# An antibody Fv against small nuclear ribonucleoprotein F

Target, small nuclear ribonucleoprotein F: EDPRNLPLNPKPFLNGLTGKPVMVKLKWGMEYKGYLVSVDGYMNMQLANTEEYIDGALSGHLGEVLIRCNNVLYIRGVEEEEEDGEMRE

Starting Fv: VH: QVQLVESGAEVKKPGSSVKVSCKASGGTLRNSGVSWVRQAPGRGLEWMGRFLLFISRPNYAQNFPGRVTITADKSTSTVYMELRSLTSDDTAVYYCARQQGGYYMDVWGQGTMVTVSS VL: AIRMTQSPSTLSASVGDRVTITCRASQTIFDDLAWYQQKPGKAPKLLIYDATSLQSGVPSRFSGSGSGTEFTLTISSLQPDDFATYYCQQYDFTSPYTFGQGTRLEIK

A model of the two together, with the target as the first chain:
């Protein structure tokens, strides 16, 4: 119990992901990729255009999904797909 | 930064429709939503609905049943609000406002005055 | 729909005063509340989001507090530029957005 380790408020991090694609890993092993629409005060998350992944493979398309925070192992942002013809140096 | 520019003022007859545009410049609305909020002269703010561009989904306030349609053209970064079956009670300034997902409105257009009179 | 009630409806104050405006929600909205300032003929301007967070570029004399159903906007030392109408707005994701009816802050 180190007093210098204050609990992080995850809401600013989640607010920065709003409107962007995210990947949410559940404690049960499933992953959900979708757009983060909103986060409530309990850190529950609303996803839209959601795809389900099992063992890294797309297993289904879901519409709107509400994910309760207590089921979440982690959440991360994902990059949107690049358009054809994008160039890098 | 993102600026929102609305179409010009309109004078309409009762029973007609109005379509107000809201064009973003200086940035993108791709990860954002746009709300429409109106304000009658001397009155408060009234939310009408929104369009979430990242999922192409509108939501509407219940006090405009069947009268409001909000659409977007992502290629031009423009959002439109159409209000049908106008009455004099619809005389107001109509604002568009950018919002982060389903959150607060951080950038506002200049407002479009719509006057409905016989 | 979640009803937002502001008090007072009109407030008269002098430059240098500390002023407080209250916003009450008809059900919990957690911290999903924003405050806006509007001057005549102008669009609203965001002041506070998530109940307590100050928007970039807003003077530090503005502060927000509260959670759940009761929220407060405070101006610690009123300036001439602060005479305006103030609105709260809830954005609970289960409900359509609603604004309070507004508080007009007038010079005494």
């Amino acid at each position: 119990e180190d007093p210098r380790n204050l609990p992080l408020n995850p809401k600013p991090f989640l607010n920065g992901l709003t409107g962007k694609p995210v990947m949410v890993k559940l404690k049960w092993g499933m992953e959900y990729k979708g757009y983060l629409v909103s986060v409530d005060g309990y850190m529950n998350m609303q996803l839209a255009n959601t795809e389900e992944y099992i063992d890294g493979a797309l297993s289904g398309h879901l519409g709107e999904v509400l994910i309760r925070c207590n089921n979440v192992l982690y959440i991360r942002g994902v990059e949107e797909e690049e358009e054809d013809g994008e160039m890098r140096e | 930064q993102v600026q929102l520019v609305e179409s010009g003022a309109e004078v309409k007859k009762p029973g007609s429709s109005v379509k107000v545009s809201c064009k973003a410049s200086g940035g993108t609305l791709r990860n954002s939503g746009v709300s429409w909020v109106r304000q009658a002269p001397g009155r408060g703010l009234e939310w009408m609905g929104r369009f979430l561009l990242f999922i192409s989904r509108p939501n509407y306030a219940q006090n405009f049943p069947g009268r409001v349609t909000i659409t977007a053209d992502k290629s031009t970064s423009t959002v439109y609000m159409e209000l049908r079956s106008l009455t004099s009670d619809d005389t107001a300034v109509y604002y568009c406002a950018r919002q982060q997902g389903g959150y607060y409105m951080d950038v506002w257009g200049q407002g479009t005055m719509v006057t409905v009179s016989s | 729909a979640i009803r937002m009630t502001q008090s007072p409806s009109t407030l008269s104050a002098s430059v240098g005063d500390r002023v407080t405006i209250t916003c009450r929600a008809s059900q919990t909205i957690f911290d999903d509340l924003a405050w806006y300032q509007q001057k005549p003929g102008k669009a609203p301007k965001l002041l506070i989001y998530d109940a307590t967070s100050l928007q970039s570029g807003v003077p530090s004399r503005f502060s927000g507090s509260g959670s759940g159903t009761e929220f407060t906007l405070t101006i610690s030392s009123l300036q001439p530029d602060d005479f305006a109408t103030y609105y709260c707005q809830q954005y609970d994701f289960t409900s359509p957005y609603t604004f309070g009816q507004g508080t007009r802050l007038e010079i005494k």

HC and LC mark the antibody's heavy and light chains, each numbered sequentially; untagged residues belong to the target. The site spans helical K11 and N15, strands carrying T18 to K20 and Y35 to D40, and a loop holding G41 and Y42. HC F54 and HC I55 rest against Y35, HC G102 forms a backbone hydrogen bond with V37, and LC D31, LC D32 and LC D50 form salt bridges with K11.

Every structure and every change in binding here is computed, not measured. Each round is compared with the working design, initially the starting Fv.

## The rim and middle of the site

Problem 1. What follows from R to L at HC position 30 with N to Q at HC position 31?

Solution. The pair is predicted to be neutral. HC position 30 holds no steady contact either way. The longer HC Q31 still touches K20 but loses G19, including a backbone hydrogen bond, which therefore seems dispensable. Neither replacement is kept.

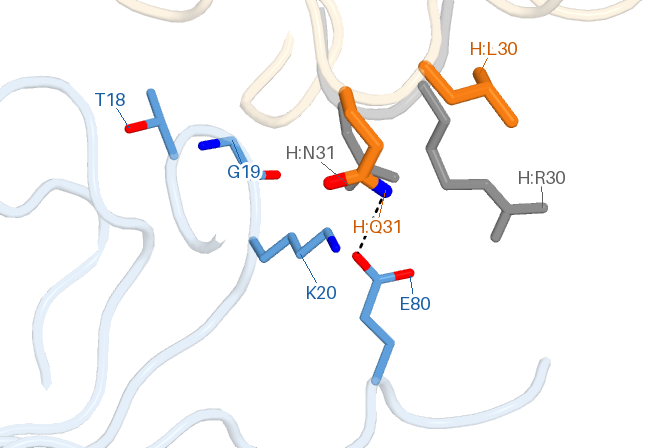
HC replacements R to L at 30 and N to Q at 31 near G19 and K20, with old side chains gray, new ones orange and target residues blue. These views use one predicted model apiece and draw its polar contacts as dashes; a bond that most other predictions lack is treated as absent in the text.

Problem 2. How does Y to S at HC position 103 fare with F to D at LC position 93?

Solution. Both are predicted to be tolerated, with no gain, and neither is adopted. HC Y103 lies against N15, T18 and S38, and LC F93 against S38 to D40 and L66. Their small polar successors make no lasting contact, so the contacts leave the tolerance unexplained.

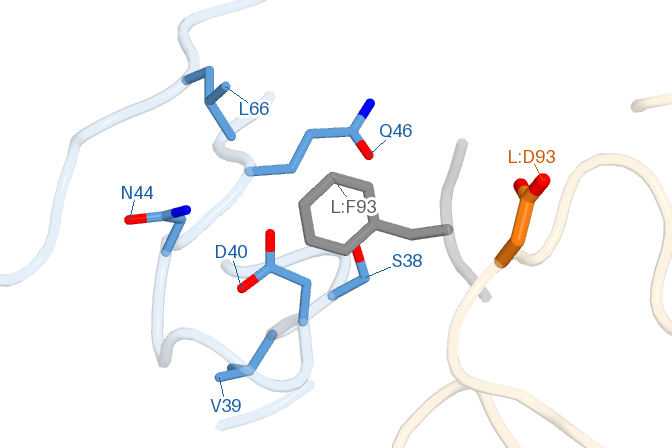
F to D at LC position 93, near S38, D40 and L66.

## The helix and the flanking strands

Problem 3. What does D to K at LC position 50 do?

Solution. It is predicted to be deleterious and is dropped. LC D50 pairs with K11 and hydrogen-bonds to N15, whereas the variant cannot be placed reliably. A positive charge facing K11 probably repels it.

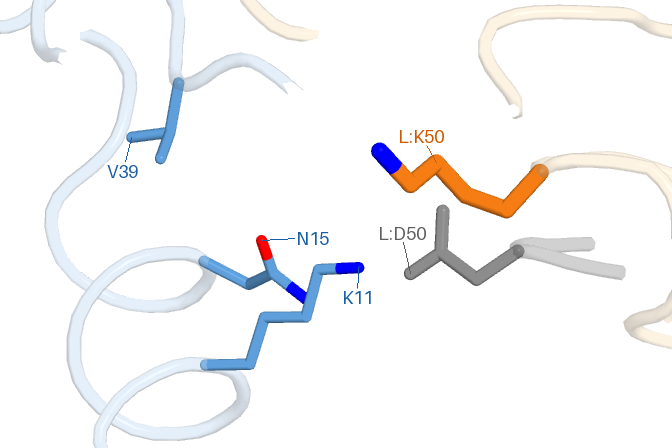
D to K at LC position 50, near K11 and N15.

Problem 4. What about F to W at HC position 54 with D to Y at LC position 31?

Solution. This variant comes out behind in the prediction and is discarded. Its binding arrangement is uncertain. Tryptophan may crowd the space HC F54 fills against G19, Y35 and V37, while tyrosine cannot reproduce LC D31's salt bridge to K11. Either could be responsible.

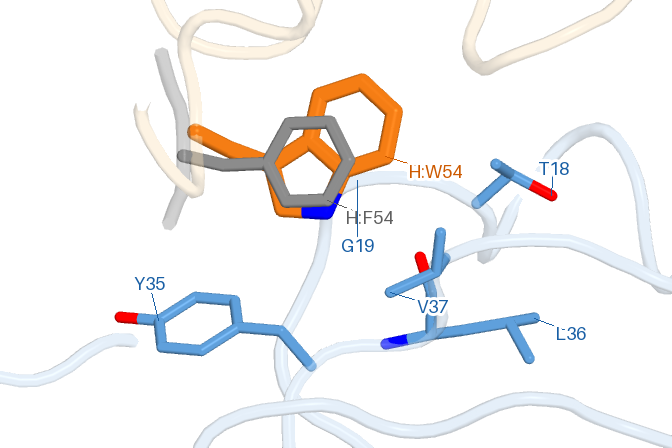
F to W at HC position 54, near G19, Y35 and V37.

Problem 5. How does G to N at HC position 101 combine with D to W at LC position 32?

Solution. The pair is predicted to be damaging and is rejected. No dependable complex emerges. HC G101 grazes T18 and V37, where a side chain may not fit, and the bulky tryptophan removes a charge partner for K11.

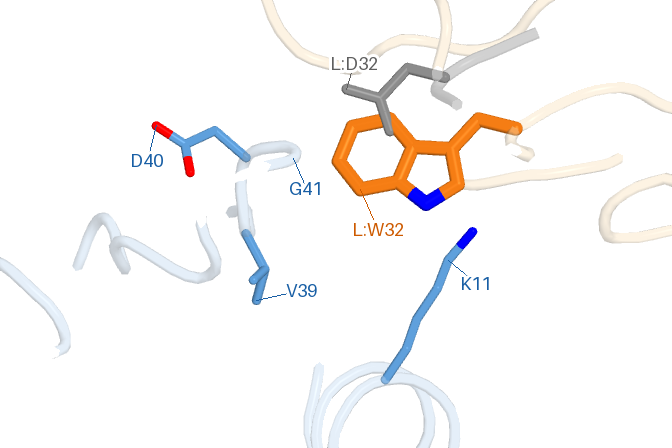
D to W at LC position 32, near K11 and D40.

Problem 6. What happens with F to Y at LC position 30 and D to W at LC position 50?

Solution. The prediction is neutral, so the working design stands. LC Y30 keeps Y42 and trades G41 for D40. LC W50 leans on K11 and N15 instead of bonding to them. Packing can apparently substitute for the acid, suggesting that round 3 suffers mainly from the added positive charge.

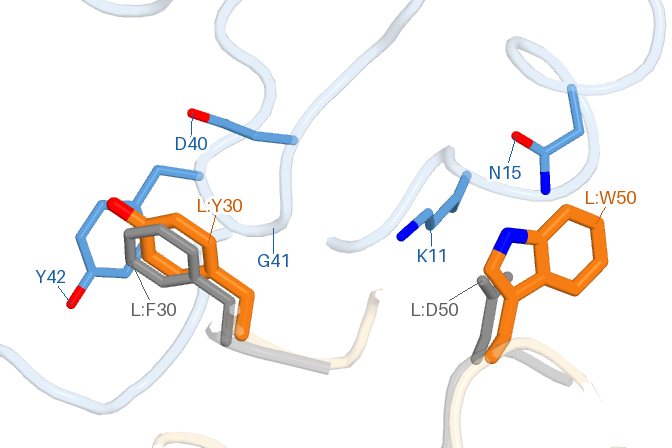
LC replacements F to Y at 30 and D to W at 50, near K11, N15 and Y42.

Problem 7. What is the effect of R to E at HC position 57?

Solution. The reversal is predicted to be tolerated, though without benefit, and is not kept. The salt bridge from HC R57 to E64 disappears and glutamate finds no partner, so that bridge probably contributes little.

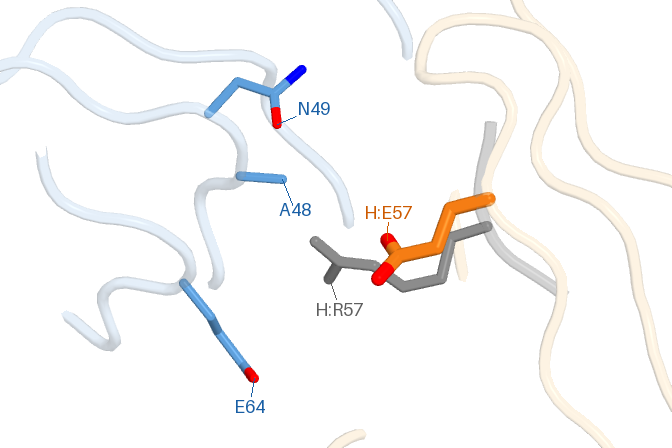
R to E at HC position 57, near N49 and E64.

Problem 8. How does N to Y at HC position 31 fare with F to W at HC position 54?

Solution. The variant falls far behind in the prediction and is dropped. Both original residues touch G19, and two enlarged side chains may overfill that area, although the modelled complex is too uncertain to show it.

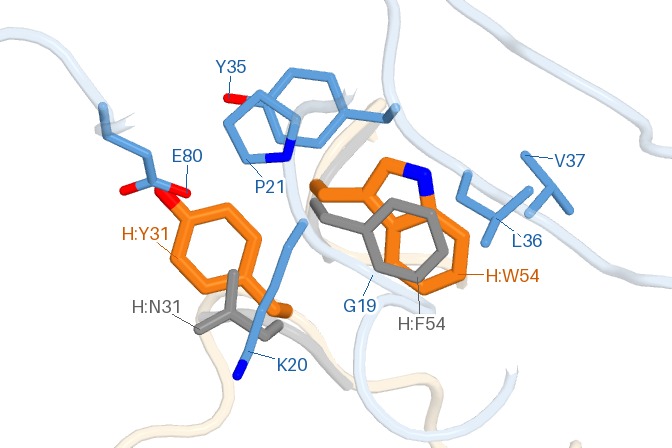
HC replacements N to Y at 31 and F to W at 54, laid onto the earlier design's pose near G19 and Y35.

## CDR-H3 and the light-chain loops

Problem 9. What does Y to K at HC position 103 do?

Solution. It is predicted to be beneficial and enters the working design. Lysine keeps the S38 contact and the hydrogen bond to the V39 backbone, leaves T18, and now hydrogen-bonds to N15. A slender, flexible chain may fit here better than a ring. Elsewhere, HC L52 reaches V37 and LC D32 loses its bridge to K11.

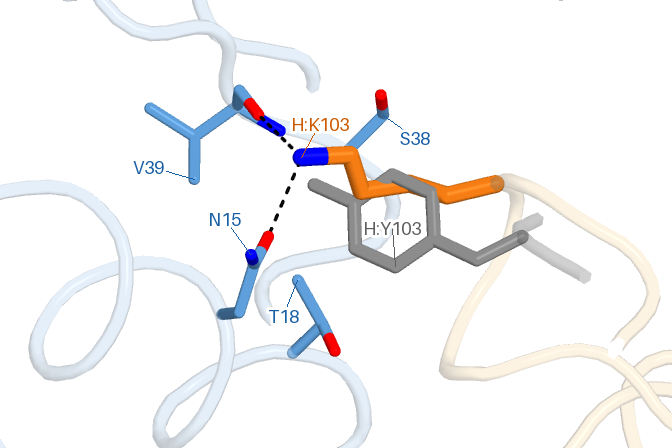
Y to K at HC position 103, near N15, S38 and V39.

Problem 10. What follows from Y to T at HC position 104 with D to N at LC position 31?

Solution. The pair is predicted to be strongly deleterious and is discarded. Its placement on the target is unreliable. LC D31 bridges to K11, bonds to the G41 backbone and touches Y42, so its charge may matter. HC Y104 only brushes N15, but shrinking it could unsettle CDR-H3.

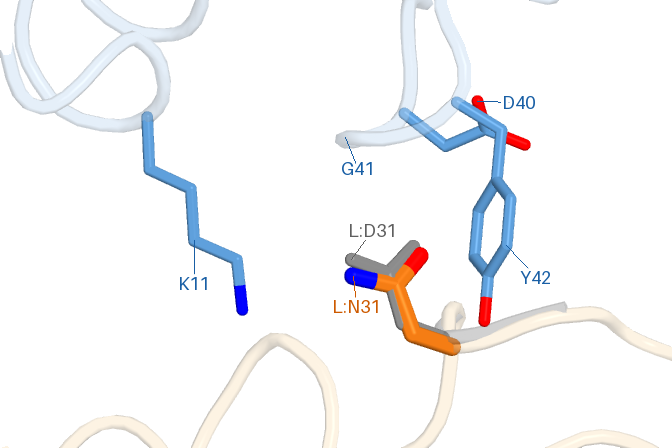
D to N at LC position 31, laid onto the earlier design's pose near K11 and G41.

Problem 11. What about Q to K at HC position 100 with F to I at LC position 30?

Solution. Together they come out ahead in the prediction, and both are carried forward. LC I30 nestles against D40, G41 and Y42, where phenylalanine now reaches only Y42, and LC D50 regains its bridge to K11. The compact, branched side chain may follow the loop more closely. HC K100 hardly meets the target, and its share is unknown.

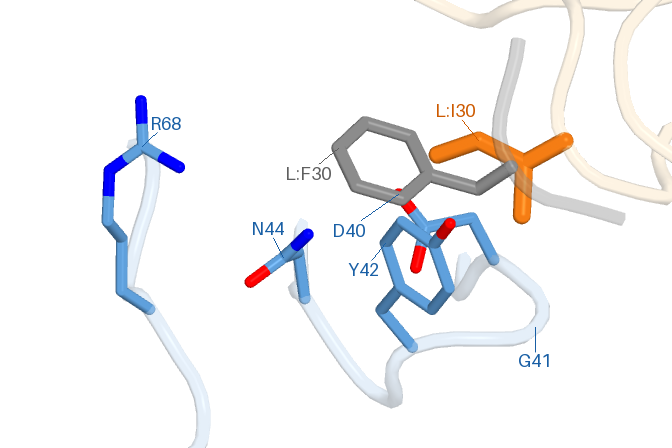
F to I at LC position 30, near D40, G41 and Y42.

Problem 12. What happens with K to Y at HC position 103 and I to F at LC position 30?

Solution. Restoring both rings is predicted to be very damaging, and the working design is unchanged. HC Y103 touches only T18, without the lysine's hydrogen bonds to N15 and V39. LC F30 loses D40, and LC D31 lets go of G41. HC K100 alone evidently cannot sustain the earlier gains.

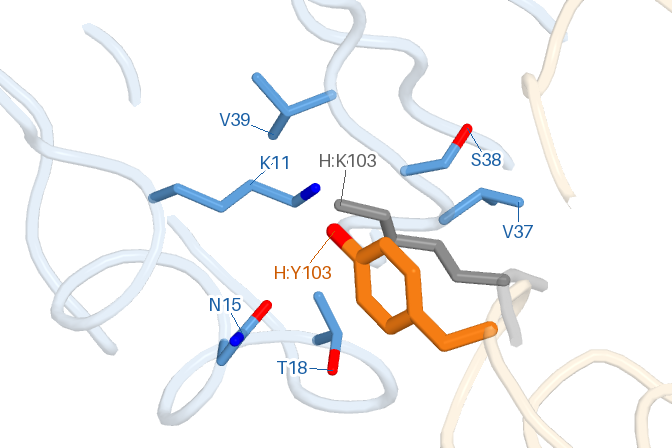
K to Y at HC position 103, near N15, T18 and V39.

Problem 13. How does K to L at HC position 103 combine with D to I at LC position 92?

Solution. The pair is predicted to be advantageous and joins the working design. Leucine gives up the lysine's hydrogen bonds but fits against N15, T18 and S38 and removes a positive charge near K11, which may explain the gain. LC position 92 has no steady contact before or after, so its contribution is unclear. LC D31 loses its bridge to K11.

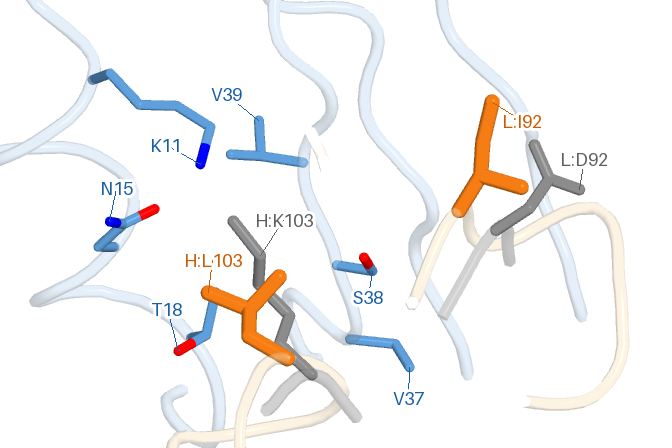
K to L at HC position 103 and D to I at LC position 92, with K11, N15, T18 and S38.

Problem 14. What follows from D to S at LC position 32 with Y to W at LC position 97?

Solution. The prediction puts this variant ahead, and both replacements stay. LC D32 sits against D40, acid beside acid, whereas serine only skims V39 and D40. A small neutral residue may relieve repulsion without the bulk tried in round 5. Neither residue at LC position 97 holds a target contact, so any effect there is presumably indirect.

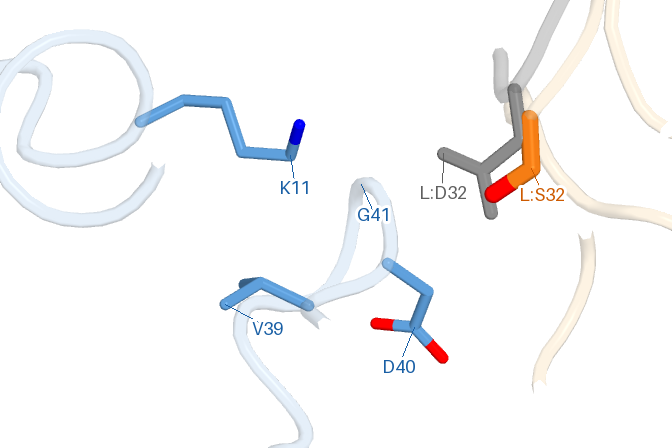
D to S at LC position 32, near V39 and D40.

## CDR-H2 and the Y35 patch

Problem 15. What about F to G at HC position 54 with G to N at HC position 101?

Solution. The variant is predicted to be highly deleterious and is rejected. It yields no trustworthy complex. Glycine removes the ring covering G19, Y35 and V37, and asparagine may again crowd the approach to T18 and V37.

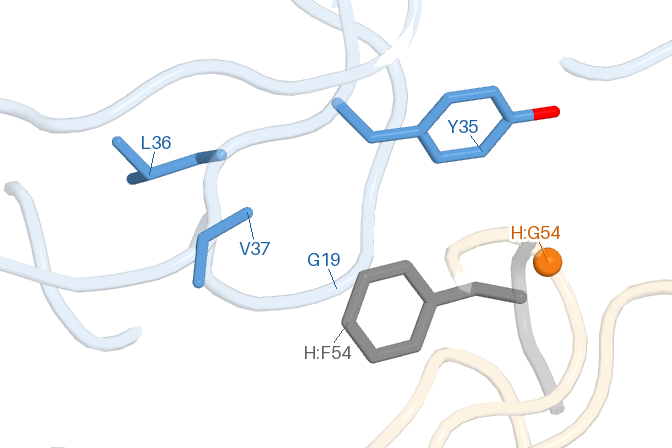
F to G at HC position 54, near G19, Y35 and V37.

Problem 16. How does F to N at HC position 54 fare with Y to T at LC position 49?

Solution. The pair comes out far behind in the prediction and is not kept. The geometry is uncertain, but a short polar amide seems a poor match for Y35 and V37. The framework residue LC Y49 only grazes N15, though its loss could also count.

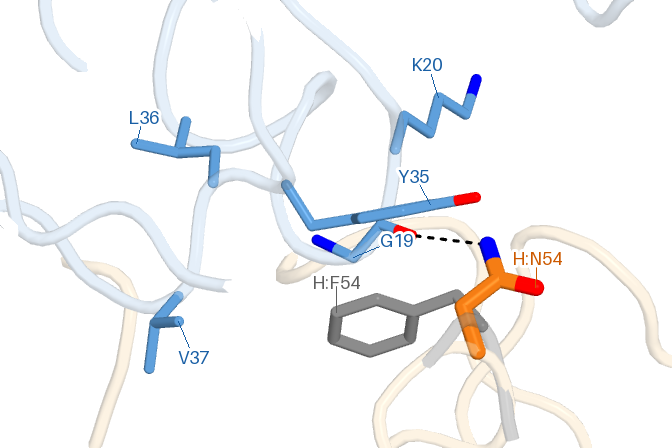
F to N at HC position 54, near G19, Y35 and V37.

Problem 17. What happens with F to Y at HC position 54 and I to L at LC position 92?

Solution. These conservative replacements are predicted to be severely damaging and are dropped. HC Y54 keeps G19 and Y35 but loses V37. HC G102 also loses its backbone bond to V37, and HC I55 leaves A48. Since LC position 92 just skims D40 either way, the added hydroxyl is the likelier cause, perhaps by displacing the heavy chain.

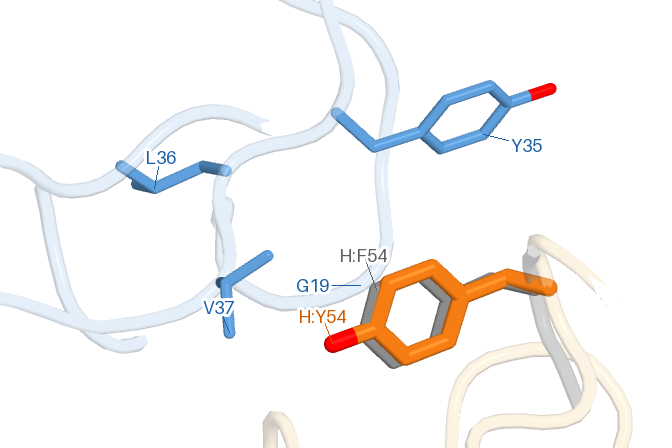
F to Y at HC position 54, near G19, Y35 and V37.

Problem 18. What follows from F to Q at HC position 54 with I to L at LC position 30?

Solution. The prediction is strongly deleterious, and both are discarded. No binding arrangement is well supported. Glutamine lacks the flat nonpolar face that covers Y35 and V37, and leucine's different branching may disturb the fit along D40 to Y42.

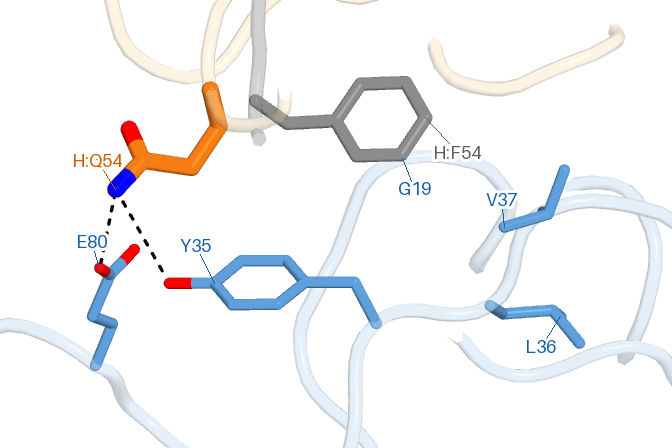
F to Q at HC position 54, near G19, Y35 and V37.

## The resulting interface

The best design is the working design from round 14: VH: QVQLVESGAEVKKPGSSVKVSCKASGGTLRNSGVSWVRQAPGRGLEWMGRFLLFISRPNYAQNFPGRVTITADKSTSTVYMELRSLTSDDTAVYYCARQKGGLYMDVWGQGTMVTVSS VL: AIRMTQSPSTLSASVGDRVTITCRASQTIIDSLAWYQQKPGKAPKLLIYDATSLQSGVPSRFSGSGSGTEFTLTISSLQPDDFATYYCQQYIFTSPWTFGQGTRLEIK

It carries HC K100, HC L103, LC I30, LC S32, LC I92 and LC W97. It comes out far ahead of the start in the prediction, with a confidently modelled interface.

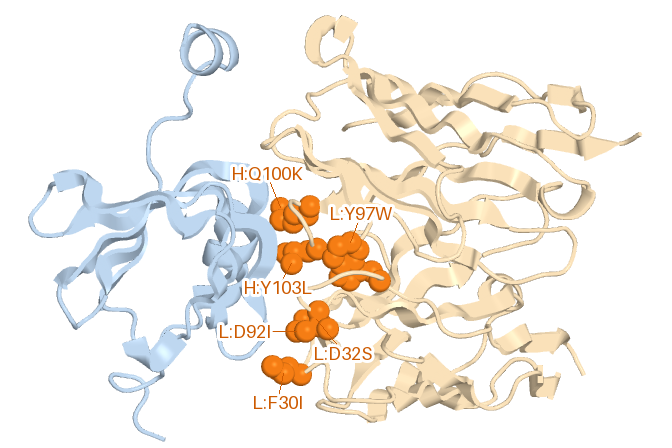
The final complex, target pale blue and binder pale orange, with side chains that differ from the start as orange spheres.

## What the target wants

The predictions favor phenylalanine at HC position 54 against G19, Y35 and V37. Every alternative tried falls behind, though always alongside another replacement. Nearby, they favor keeping HC G101 and the backbone bond from HC G102 to V37.

Medium aliphatic side chains do well at HC position 103, with leucine against N15, T18 and S38, and at LC position 30, with isoleucine along D40 to Y42. The best design also keeps LC D31 bonded to the G41 backbone and LC D50 paired with K11, with a small neutral residue at LC position 32 beside D40. LC F93 packs broadly but, like HC R57, appears replaceable.

The predictions argue against a positive charge facing K11 from LC position 50 and, less directly, against extra bulk near G19 or at LC position 32, and against restoring both rings at HC position 103 and LC position 30.